The target is cytochrome c-556 from Agrobacterium fabrum, a small heme protein. The binder is an antibody Fv, with residues numbered sequentially along each chain rather than by an antibody convention.

Target sequence: AGEVEKREGMMKQIGGSMGALAAISKGEKPFDAAAVKAAVTTISTNAKAFPDQFPVGSETGSAAAPAIWENFDDFKAKAAKLGTDADAVLANLPTDQAGVATAMKTLGADCGTCHQTYRLKK

Starting design: VH: QVQLVQSGAEVKKPGASVKVSCKASGYIFTNHYINWMRQAPGQGLEWMGWINPSDGDTTYADKFQGRVTFTLDTSISTAYMELSRLRSDDTAVYYCAREFRSQKPFYYWGQGTLVTVSS VL: DVVMTQSPLSLPVTLGQPASISCRSSQSLLDSSGKNYLHWYLQKPGQSPQLLIYLASKRVSGVPDRFSGSGSGTDFTLKISRVEAEDVGVYYCMQYGQNRATFGQGTKLEIK

The predicted pose of the binder on its target:
Amino acid sequence: AGEVEKREGMMKQIGGSMGALAAISKGEKPFDAAAVKAAVTTISTNAKAFPDQFPVGSETGSAAAPAIWENFDDFKAKAAKLGTDADAVLANLPTDQAGVATAMKTLGADCGTCHQTYRLKK
Amino acid sequence: QVQLVQSGAEVKKPGASVKVSCKASGYIFTNHYINWMRQAPGQGLEWMGWINPSDGDTTYADKFQGRVTFTLDTSISTAYMELSRLRSDDTAVYYCAREFRSQKPFYYWGQGTLVTVSS
Amino acid sequence: DVVMTQSPLSLPVTLGQPASISCRSSQSLLDSSGKNYLHWYLQKPGQSPQLLIYLASKRVSGVPDRFSGSGSGTDFTLKISRVEAEDVGVYYCMQYGQNRATFGQGTKLEIK
């Protein structure tokens, strides 16, 4: 119950955190180590919990592609990769804008790889 | 939106055959196996087997091997179960269900088809 | 041939009390990836079976959290922490290992 709302909220949290990192990497906001740590922590936490919000019976009423439930092991692996890569960033946090940009390349690629297969086209 | 709609109730005599249909909608028919179950009055569920709509491959439970045949008409997204040489103890409600490919539960079930075998 | 044995076969329960249903498999249902191919169904009077729990412990969307599944390998349990009137029906475990399925005999839960 409420899985569609929860997973949409989790993706909103991940997207907002990616946006915060993007603003720093582009120079729109100054480098802020605490803000970077908070954003990457949010990404890690939500990515790891994300597959739990896709139980059987939750397929309708959302942007989630049916392929998720057809290929659930692969879906989980892709979410886990984002979580693992976010943890690696946490273990060696960027100390400047260039480091944030590097982290963004990795985390952004993880987002794109999953969305290619598992987000419904609009 | 996924639906499995089965054909109506049947009354048959011993020795006859019955063919139950299961029309699928709301998904790509060839992506998921169709499983068949039955339930005699007051009794538990029995698995009869499955058919893979992508290639027509089948597996039948040992109890039904040689009497049951699963077939398809993919042009109308329909699976069929035919049971031959009917006996009175084949009186049951027959169900089709779609399995999920990677996790294998039966979440979507047909409404059931009562087959009564009586002399 | 995997044999599934459920106990008890008849389970009268007082409303609000817990209930527990056991399912044993003649062979391990655990695969190399750590999944147990064991599913639980409820058939309410006059209805088609409905999936409650899949892969031993995962709840279907919309199933109340008073239902929980546990176990691994050959021994599995479905628990209802507080039985409600809507829980009446017959509960089946089903294994689906090796591309062949087997149901348990069923457990009829009723309010006493």

The site on the target takes in a loop running from Pro55 to Thr60, a mostly helical stretch from Trp69 to Asp73, and Ala1 and Glu3 at the N-terminus. It mixes hydrophobic side chains with acidic ones. All structures and binding outcomes here are computed by a model, not measured. Each variant is built on the working design, meaning the best so far, and compared with it.

The first variant carries heavy-chain Y107M in CDR-H3; it is predicted to bind the target about as before. The starting design has no reliable placement on the target, so no contacts can be assigned to its tyrosine. In the variant, the flexible, nonpolar methionine rests against target Val56, but this brings no clear advantage. Tyr107 stays.

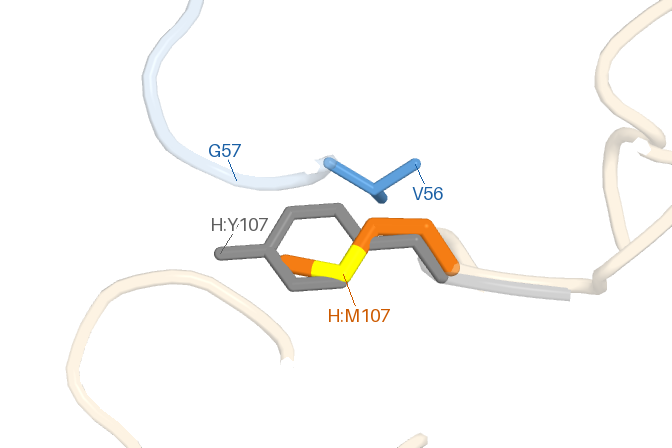
Heavy-chain Y107M, with the old side chain in gray, the new one in orange, and target Val56 and Gly57 in blue. These views use one predicted model apiece and draw its polar contacts as dashes; the discussion ignores those that don't recur across predictions.

Per the model, binding after heavy-chain F100I, also in CDR-H3, moves neither up nor down. The mutation trades an aromatic ring for a smaller, branched hydrophobic group. The binding geometry is uncertain with either residue, which leaves no contacts to interpret. The starting sequence remains the working design.

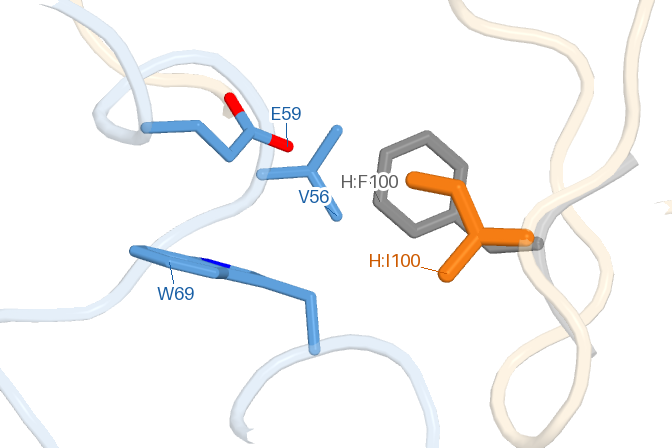
Heavy-chain F100I, shown with target Val56, Glu59 and Trp69.

If heavy-chain R101K is introduced into CDR-H3, binding is expected to improve slightly. The complex with arginine cannot be placed with confidence, whereas the lysine is modelled just grazing target Glu70. Both residues are positive and suit an acidic neighbor, so this faint contact explains little. R101K enters the working design.

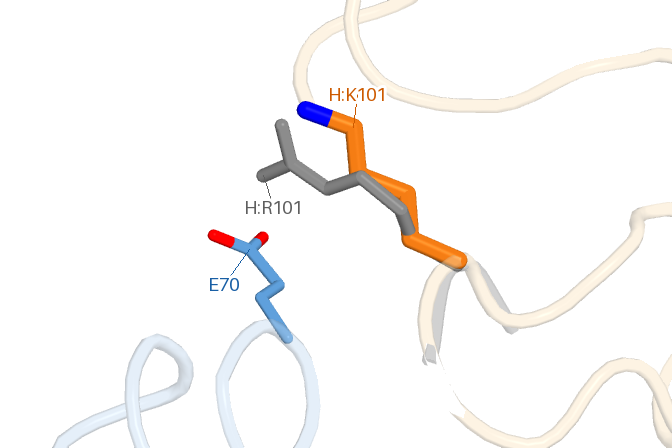
Heavy-chain R101K, shown with target Glu70.

For heavy-chain F100Y and P105L together, both in CDR-H3, predicted affinity is an improvement over the working design. Phe100 now lies against target Val56 and Trp69. Tyrosine keeps those contacts and also reaches target Glu59, packing against it and forming a hydrogen bond. At position 105, proline only brushes target Val56, while the longer leucine packs against it.

Elsewhere, heavy-chain Asn31 gains a hydrogen bond to target Glu70, and heavy-chain His32 and Gln103 lose their packing on target Glu70 and Phe72, respectively. A hydroxyl beside a carboxylate and better cover for a valine are both plausible gains, but this variant cannot separate them. Both mutations are carried forward.

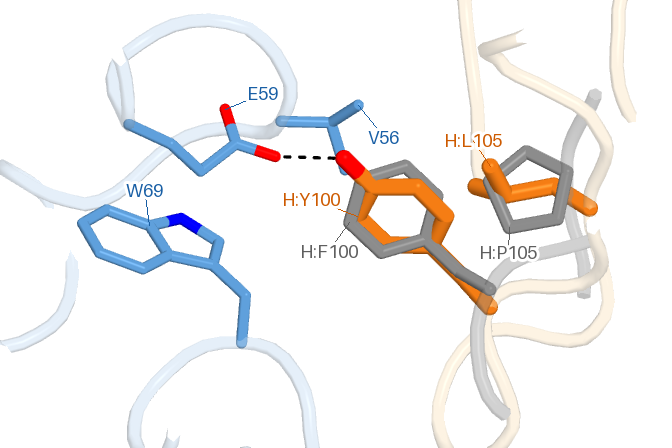
Heavy-chain F100Y and P105L, shown with target Val56, Glu59 and Trp69.

What heavy-chain S102K does to computed binding is reduce it. This CDR-H3 serine sits against target Phe72 and hydrogen-bonds to its backbone. Lysine makes only glancing contact with target Glu70, Phe72 and Asp73. The bond from heavy-chain Asn31 to Glu70 also disappears, and light-chain Lys58 comes close to the like charge of target Lys76. A small polar residue that fits against the backbone seems to matter more here than a positive charge near the acids. Ser102 is retained.

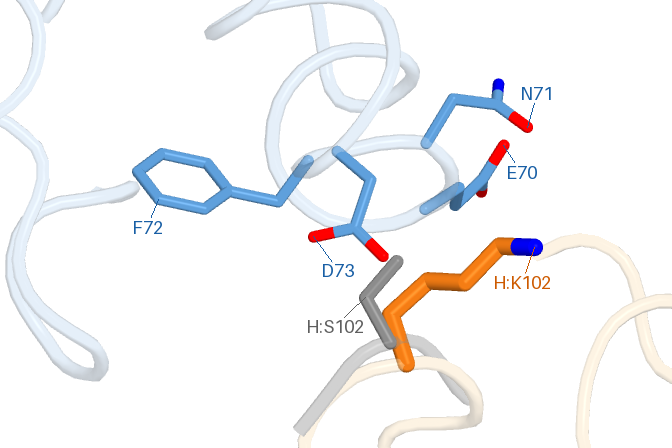
Heavy-chain S102K, shown with target Glu70, Asn71, Phe72 and Asp73.

The variant with heavy-chain N31K in CDR-H1 and K101P in CDR-H3 is predicted to bind about as well as the working design. Asn31 hydrogen-bonds to target Glu70, and the lysine packs against that residue instead. Lys101 has no persistent contact at this stage, whereas proline also rests on Glu70. Heavy-chain Gln103 regains target Phe72. The added packing may simply offset the lost hydrogen bond, and the working design is unchanged.

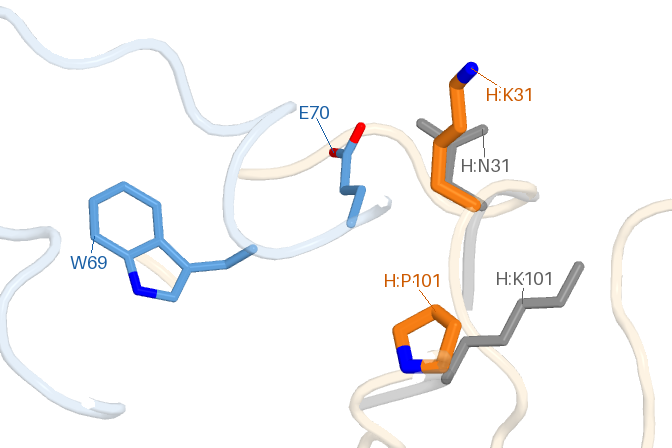
Heavy-chain N31K and K101P, shown with target Trp69 and Glu70.

The next variant combines heavy-chain I28T, in CDR-H1, with N31K and K101P; the binder is now predicted to bind more readily. Lys31 again replaces the hydrogen bond to target Glu70 with packing, and heavy-chain Gln103 again meets target Phe72. Pro101 skims target Trp69 and Glu70, where lysine has no lasting contact.

Only I28T distinguishes this variant from the previous one, so it appears to tip the balance in this combination. Neither isoleucine nor threonine holds a contact with the target, however, so the contacts do not say why. All three mutations join the working design.

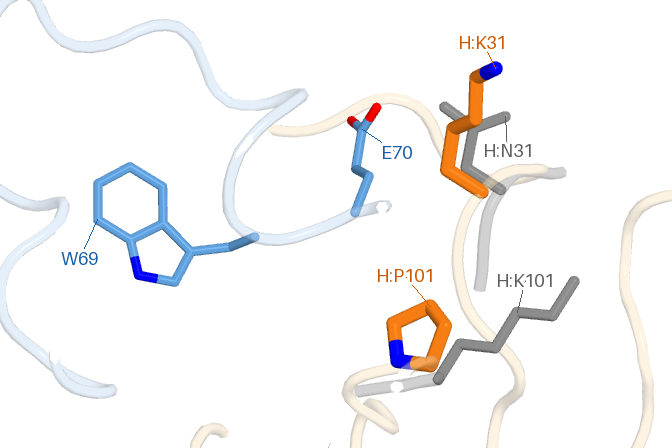
Heavy-chain N31K and K101P, drawn alongside target Trp69 and Glu70.

Per the model, heavy-chain D57G in CDR-H2 leaves binding about level. Removing a negative charge might be expected to help against an acidic site, but neither aspartate nor glycine engages the target here. Heavy-chain Tyr108 gains a hydrogen bond to target Thr60, while heavy-chain Tyr100 and Gln103 lose their packing on target Glu59 and Phe72, respectively. The mutation is not kept.

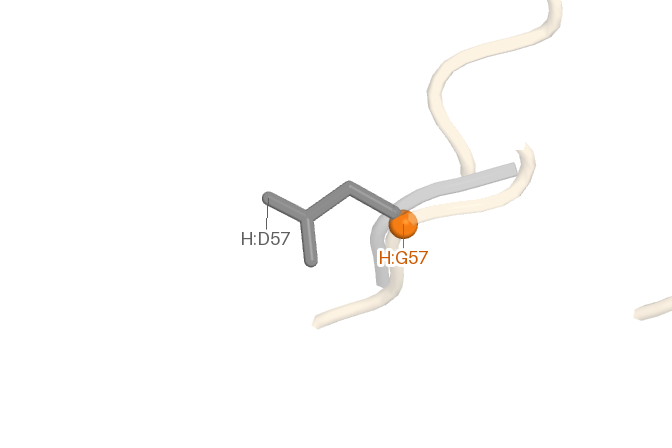
Heavy-chain D57G, with no target residue near enough to be drawn.

If heavy-chain Y107L is introduced along with light-chain S33N in CDR-L1 and light-chain N99D in CDR-L3, binding is expected to weaken. Tyr107 spans target Val56 and Gly57, whereas leucine reaches only Val56. Neither light-chain position has a stable target contact before or after.

Heavy-chain Ser102 loses its hydrogen bond to the backbone of target Asp73, although heavy-chain Gln103 picks up target Val56 and light-chain Tyr54 picks up target Pro55. Reduced coverage of the target loop is a reasonable suspect, but the light-chain mutations could also act indirectly. None of the three is carried forward.

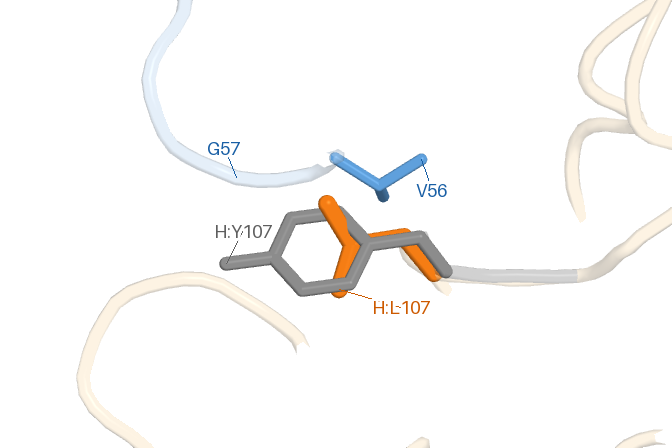
Heavy-chain Y107L, shown with target Val56 and Gly57.

For light-chain K35R in CDR-L1, predicted affinity shows no real departure from the working design. Lysine forms a salt bridge with target Asp73, and arginine preserves it, which suggests that the charge matters more than the shape of the group carrying it. Heavy-chain Tyr100 loses its packing on target Glu59 with no evident net cost. Lys35 stays.

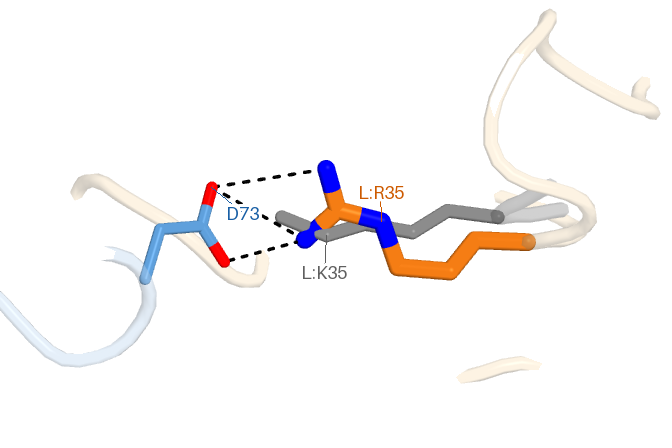
Light-chain K35R, shown with target Asp73.

What heavy-chain Y33K, in CDR-H1, does to modelled binding is improve it. Neither the tyrosine nor the lysine keeps a contact with the target, so the contacts offer no explanation. Longer-range attraction between the added positive charge and the acidic site is one possibility. Y33K becomes part of the working design.

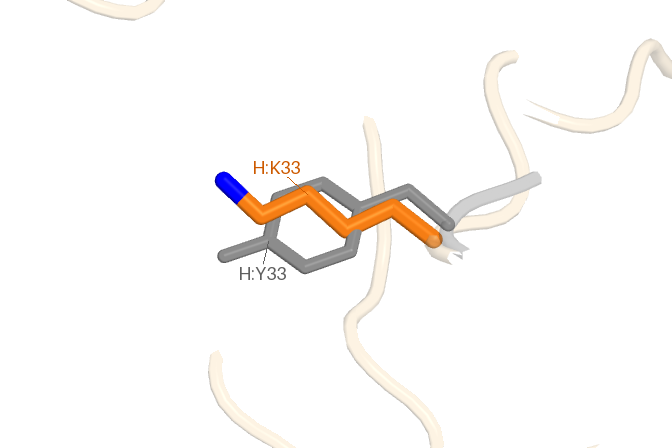
Heavy-chain Y33K, with no target residue near enough to be drawn.

The variant pairing heavy-chain Y100W with light-chain S61H, in CDR-L2, is predicted to bind far worse. Tryptophan still lies against target Val56, Glu59 and Trp69 but lacks the tyrosine's hydrogen bond to Glu59. Light-chain His61 keeps what serine has: a hydrogen bond to target Glu3, a backbone-to-backbone bond with Val56, and packing on Gly57 and Ser58. It also packs on target Ala1 and bonds to its backbone.

Other contacts shift too. Heavy-chain Lys31 exchanges packing on target Glu70 for a salt bridge, heavy-chain Tyr108 bonds to target Glu59, and light-chain Tyr54 meets target Pro55. Heavy-chain Ser102, however, loses both its packing and its backbone hydrogen bond at target Phe72. The bulkier residues may unsettle the fit of CDR-H3 in a way the new contacts cannot repay, though neither can be blamed alone. Both are dropped.

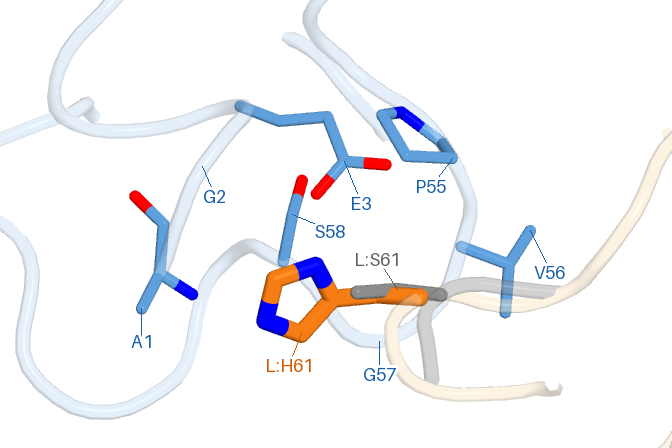
Light-chain S61H, shown with target Ala1 to Glu3 and Pro55 to Ser58.

Another variant carries heavy-chain K31N and Y107V; the binder is now predicted to bind less readily. Asn31 keeps the lysine's packing on target Glu70 and adds a hydrogen bond. The short valine scarcely reaches target Val56, where tyrosine covers both Val56 and Gly57.

Heavy-chain His32 gains a bond to Glu70, and heavy-chain Gln103 gains packing on Val56. Against that, heavy-chain Tyr100 loses target Trp69, and heavy-chain Ser102 loses its packing on target Phe72 and its bond to the Asp73 backbone. CDR-H3 appears less well seated, but either mutation could contribute. Neither is kept.

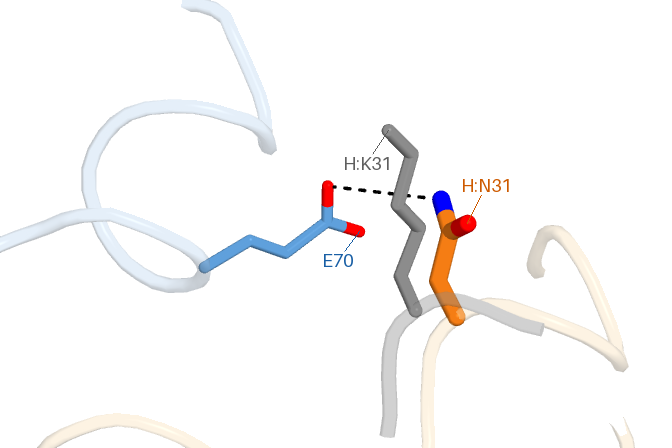
Heavy-chain K31N, shown with target Glu70.

Per the model, binding after heavy-chain K31N alone moves downward. Asparagine again packs on target Glu70, as lysine does, and adds a hydrogen bond, while heavy-chain Tyr107 gains contact with target Thr60. These gains do not account for a decline. The lysine's charge may be worth more near Glu70 than a neutral hydrogen bond, at least in this background, since N31K paired only with K101P gives no net gain. Lys31 is retained.

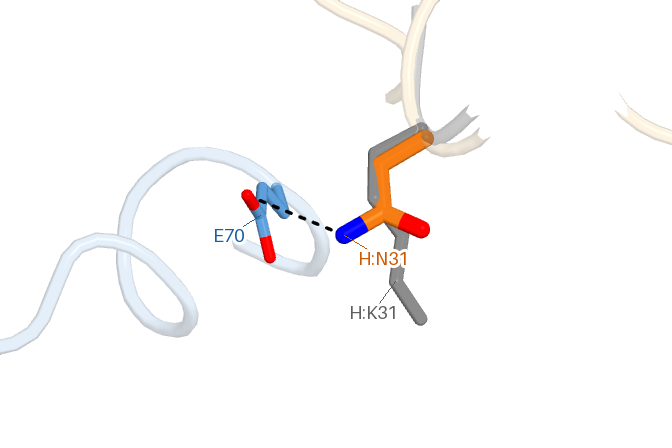
Heavy-chain K31N, drawn alongside target Glu70.

If heavy-chain Y100L is introduced, binding is expected to weaken. Leucine keeps target Trp69 and meets Glu70, but gives up the tyrosine's packing on Val56 and Glu59 and the hydrogen bond to Glu59. Heavy-chain Ser102 leaves target Phe72 for the Glu70 backbone, and heavy-chain Lys31 loses Glu70. New hydrogen bonds from heavy-chain His32 to Glu70 and from heavy-chain Gln103 to the Trp69 backbone do not appear to compensate. Leucine is probably unable to bridge the target's loop and helix as tyrosine does. Tyr100 stays.

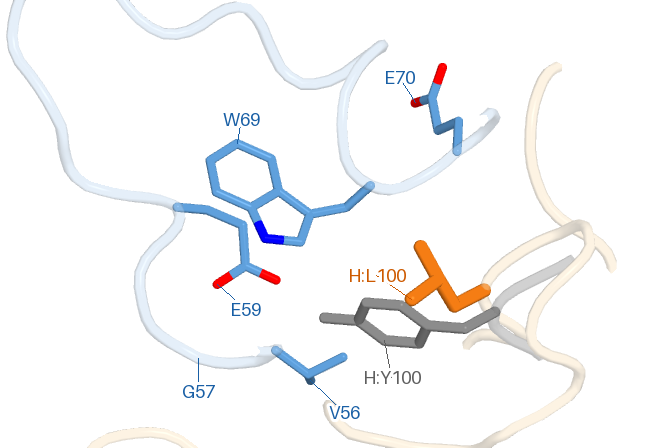
Heavy-chain Y100L, shown with target Val56, Gly57, Glu59, Trp69 and Glu70.

The best design overall is the working design reached with Y33K. It differs from the start by heavy-chain I28T, N31K, Y33K, F100Y, R101P and P105L, with the light chain unchanged. Its predicted binding is far better than that of the start, and confidence in its modelled interface is moderate.

Final design: VH: QVQLVQSGAEVKKPGASVKVSCKASGYTFTKHKINWMRQAPGQGLEWMGWINPSDGDTTYADKFQGRVTFTLDTSISTAYMELSRLRSDDTAVYYCAREYPSQKLFYYWGQGTLVTVSS VL: DVVMTQSPLSLPVTLGQPASISCRSSQSLLDSSGKNYLHWYLQKPGQSPQLLIYLASKRVSGVPDRFSGSGSGTDFTLKISRVEAEDVGVYYCMQYGQNRATFGQGTKLEIK

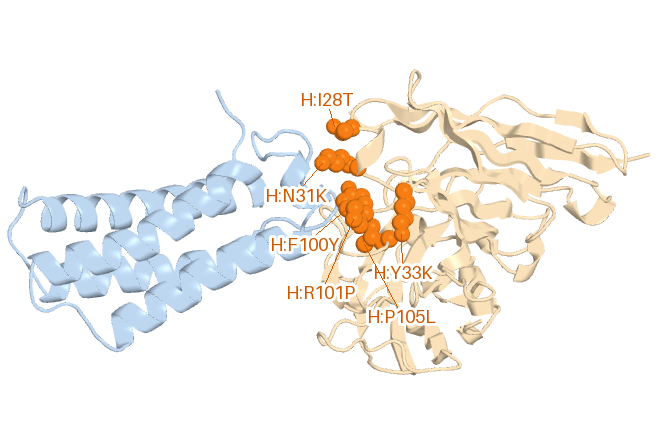
The whole final complex, with the target in pale blue, the binder in pale orange, and side chains that differ from the start as orange spheres.

The predictions favor a binder that covers target Val56, follows the backbone at Phe72 and Asp73, and offers polar or positive partners to the surrounding acids. CDR-H3 carries much of this interface. Heavy-chain position 100 does best with tyrosine, which spans target Val56 and Trp69 and hydrogen-bonds to Glu59. Heavy-chain position 102 suits a small hydrogen-bonding serine, with neighboring Gln103 resting on target Phe72. Heavy-chain Leu105 and Tyr107 supply hydrophobic and aromatic cover for Val56.

Light-chain Tyr54, in the framework, and light-chain Ser61 bond to the backbone of target Val56, and the serine also reaches target Glu3. Light-chain position 35 pairs with target Asp73 as either lysine or arginine. Lysine is favored at heavy-chain position 31, beside target Glu70, while heavy-chain Lys33 and Thr28 appear to help without steady contact.

The predictions argue against lysine at heavy-chain 102, leucine at heavy-chain 100 and, most strongly, the combination of heavy-chain Trp100 with light-chain His61. Shorter aliphatic residues at heavy-chain 107 also warrant caution, though they are tested only alongside other mutations. Extra hydrogen bonds elsewhere do not improve predicted binding in variants where Ser102 loses its hold on target Phe72 or Asp73.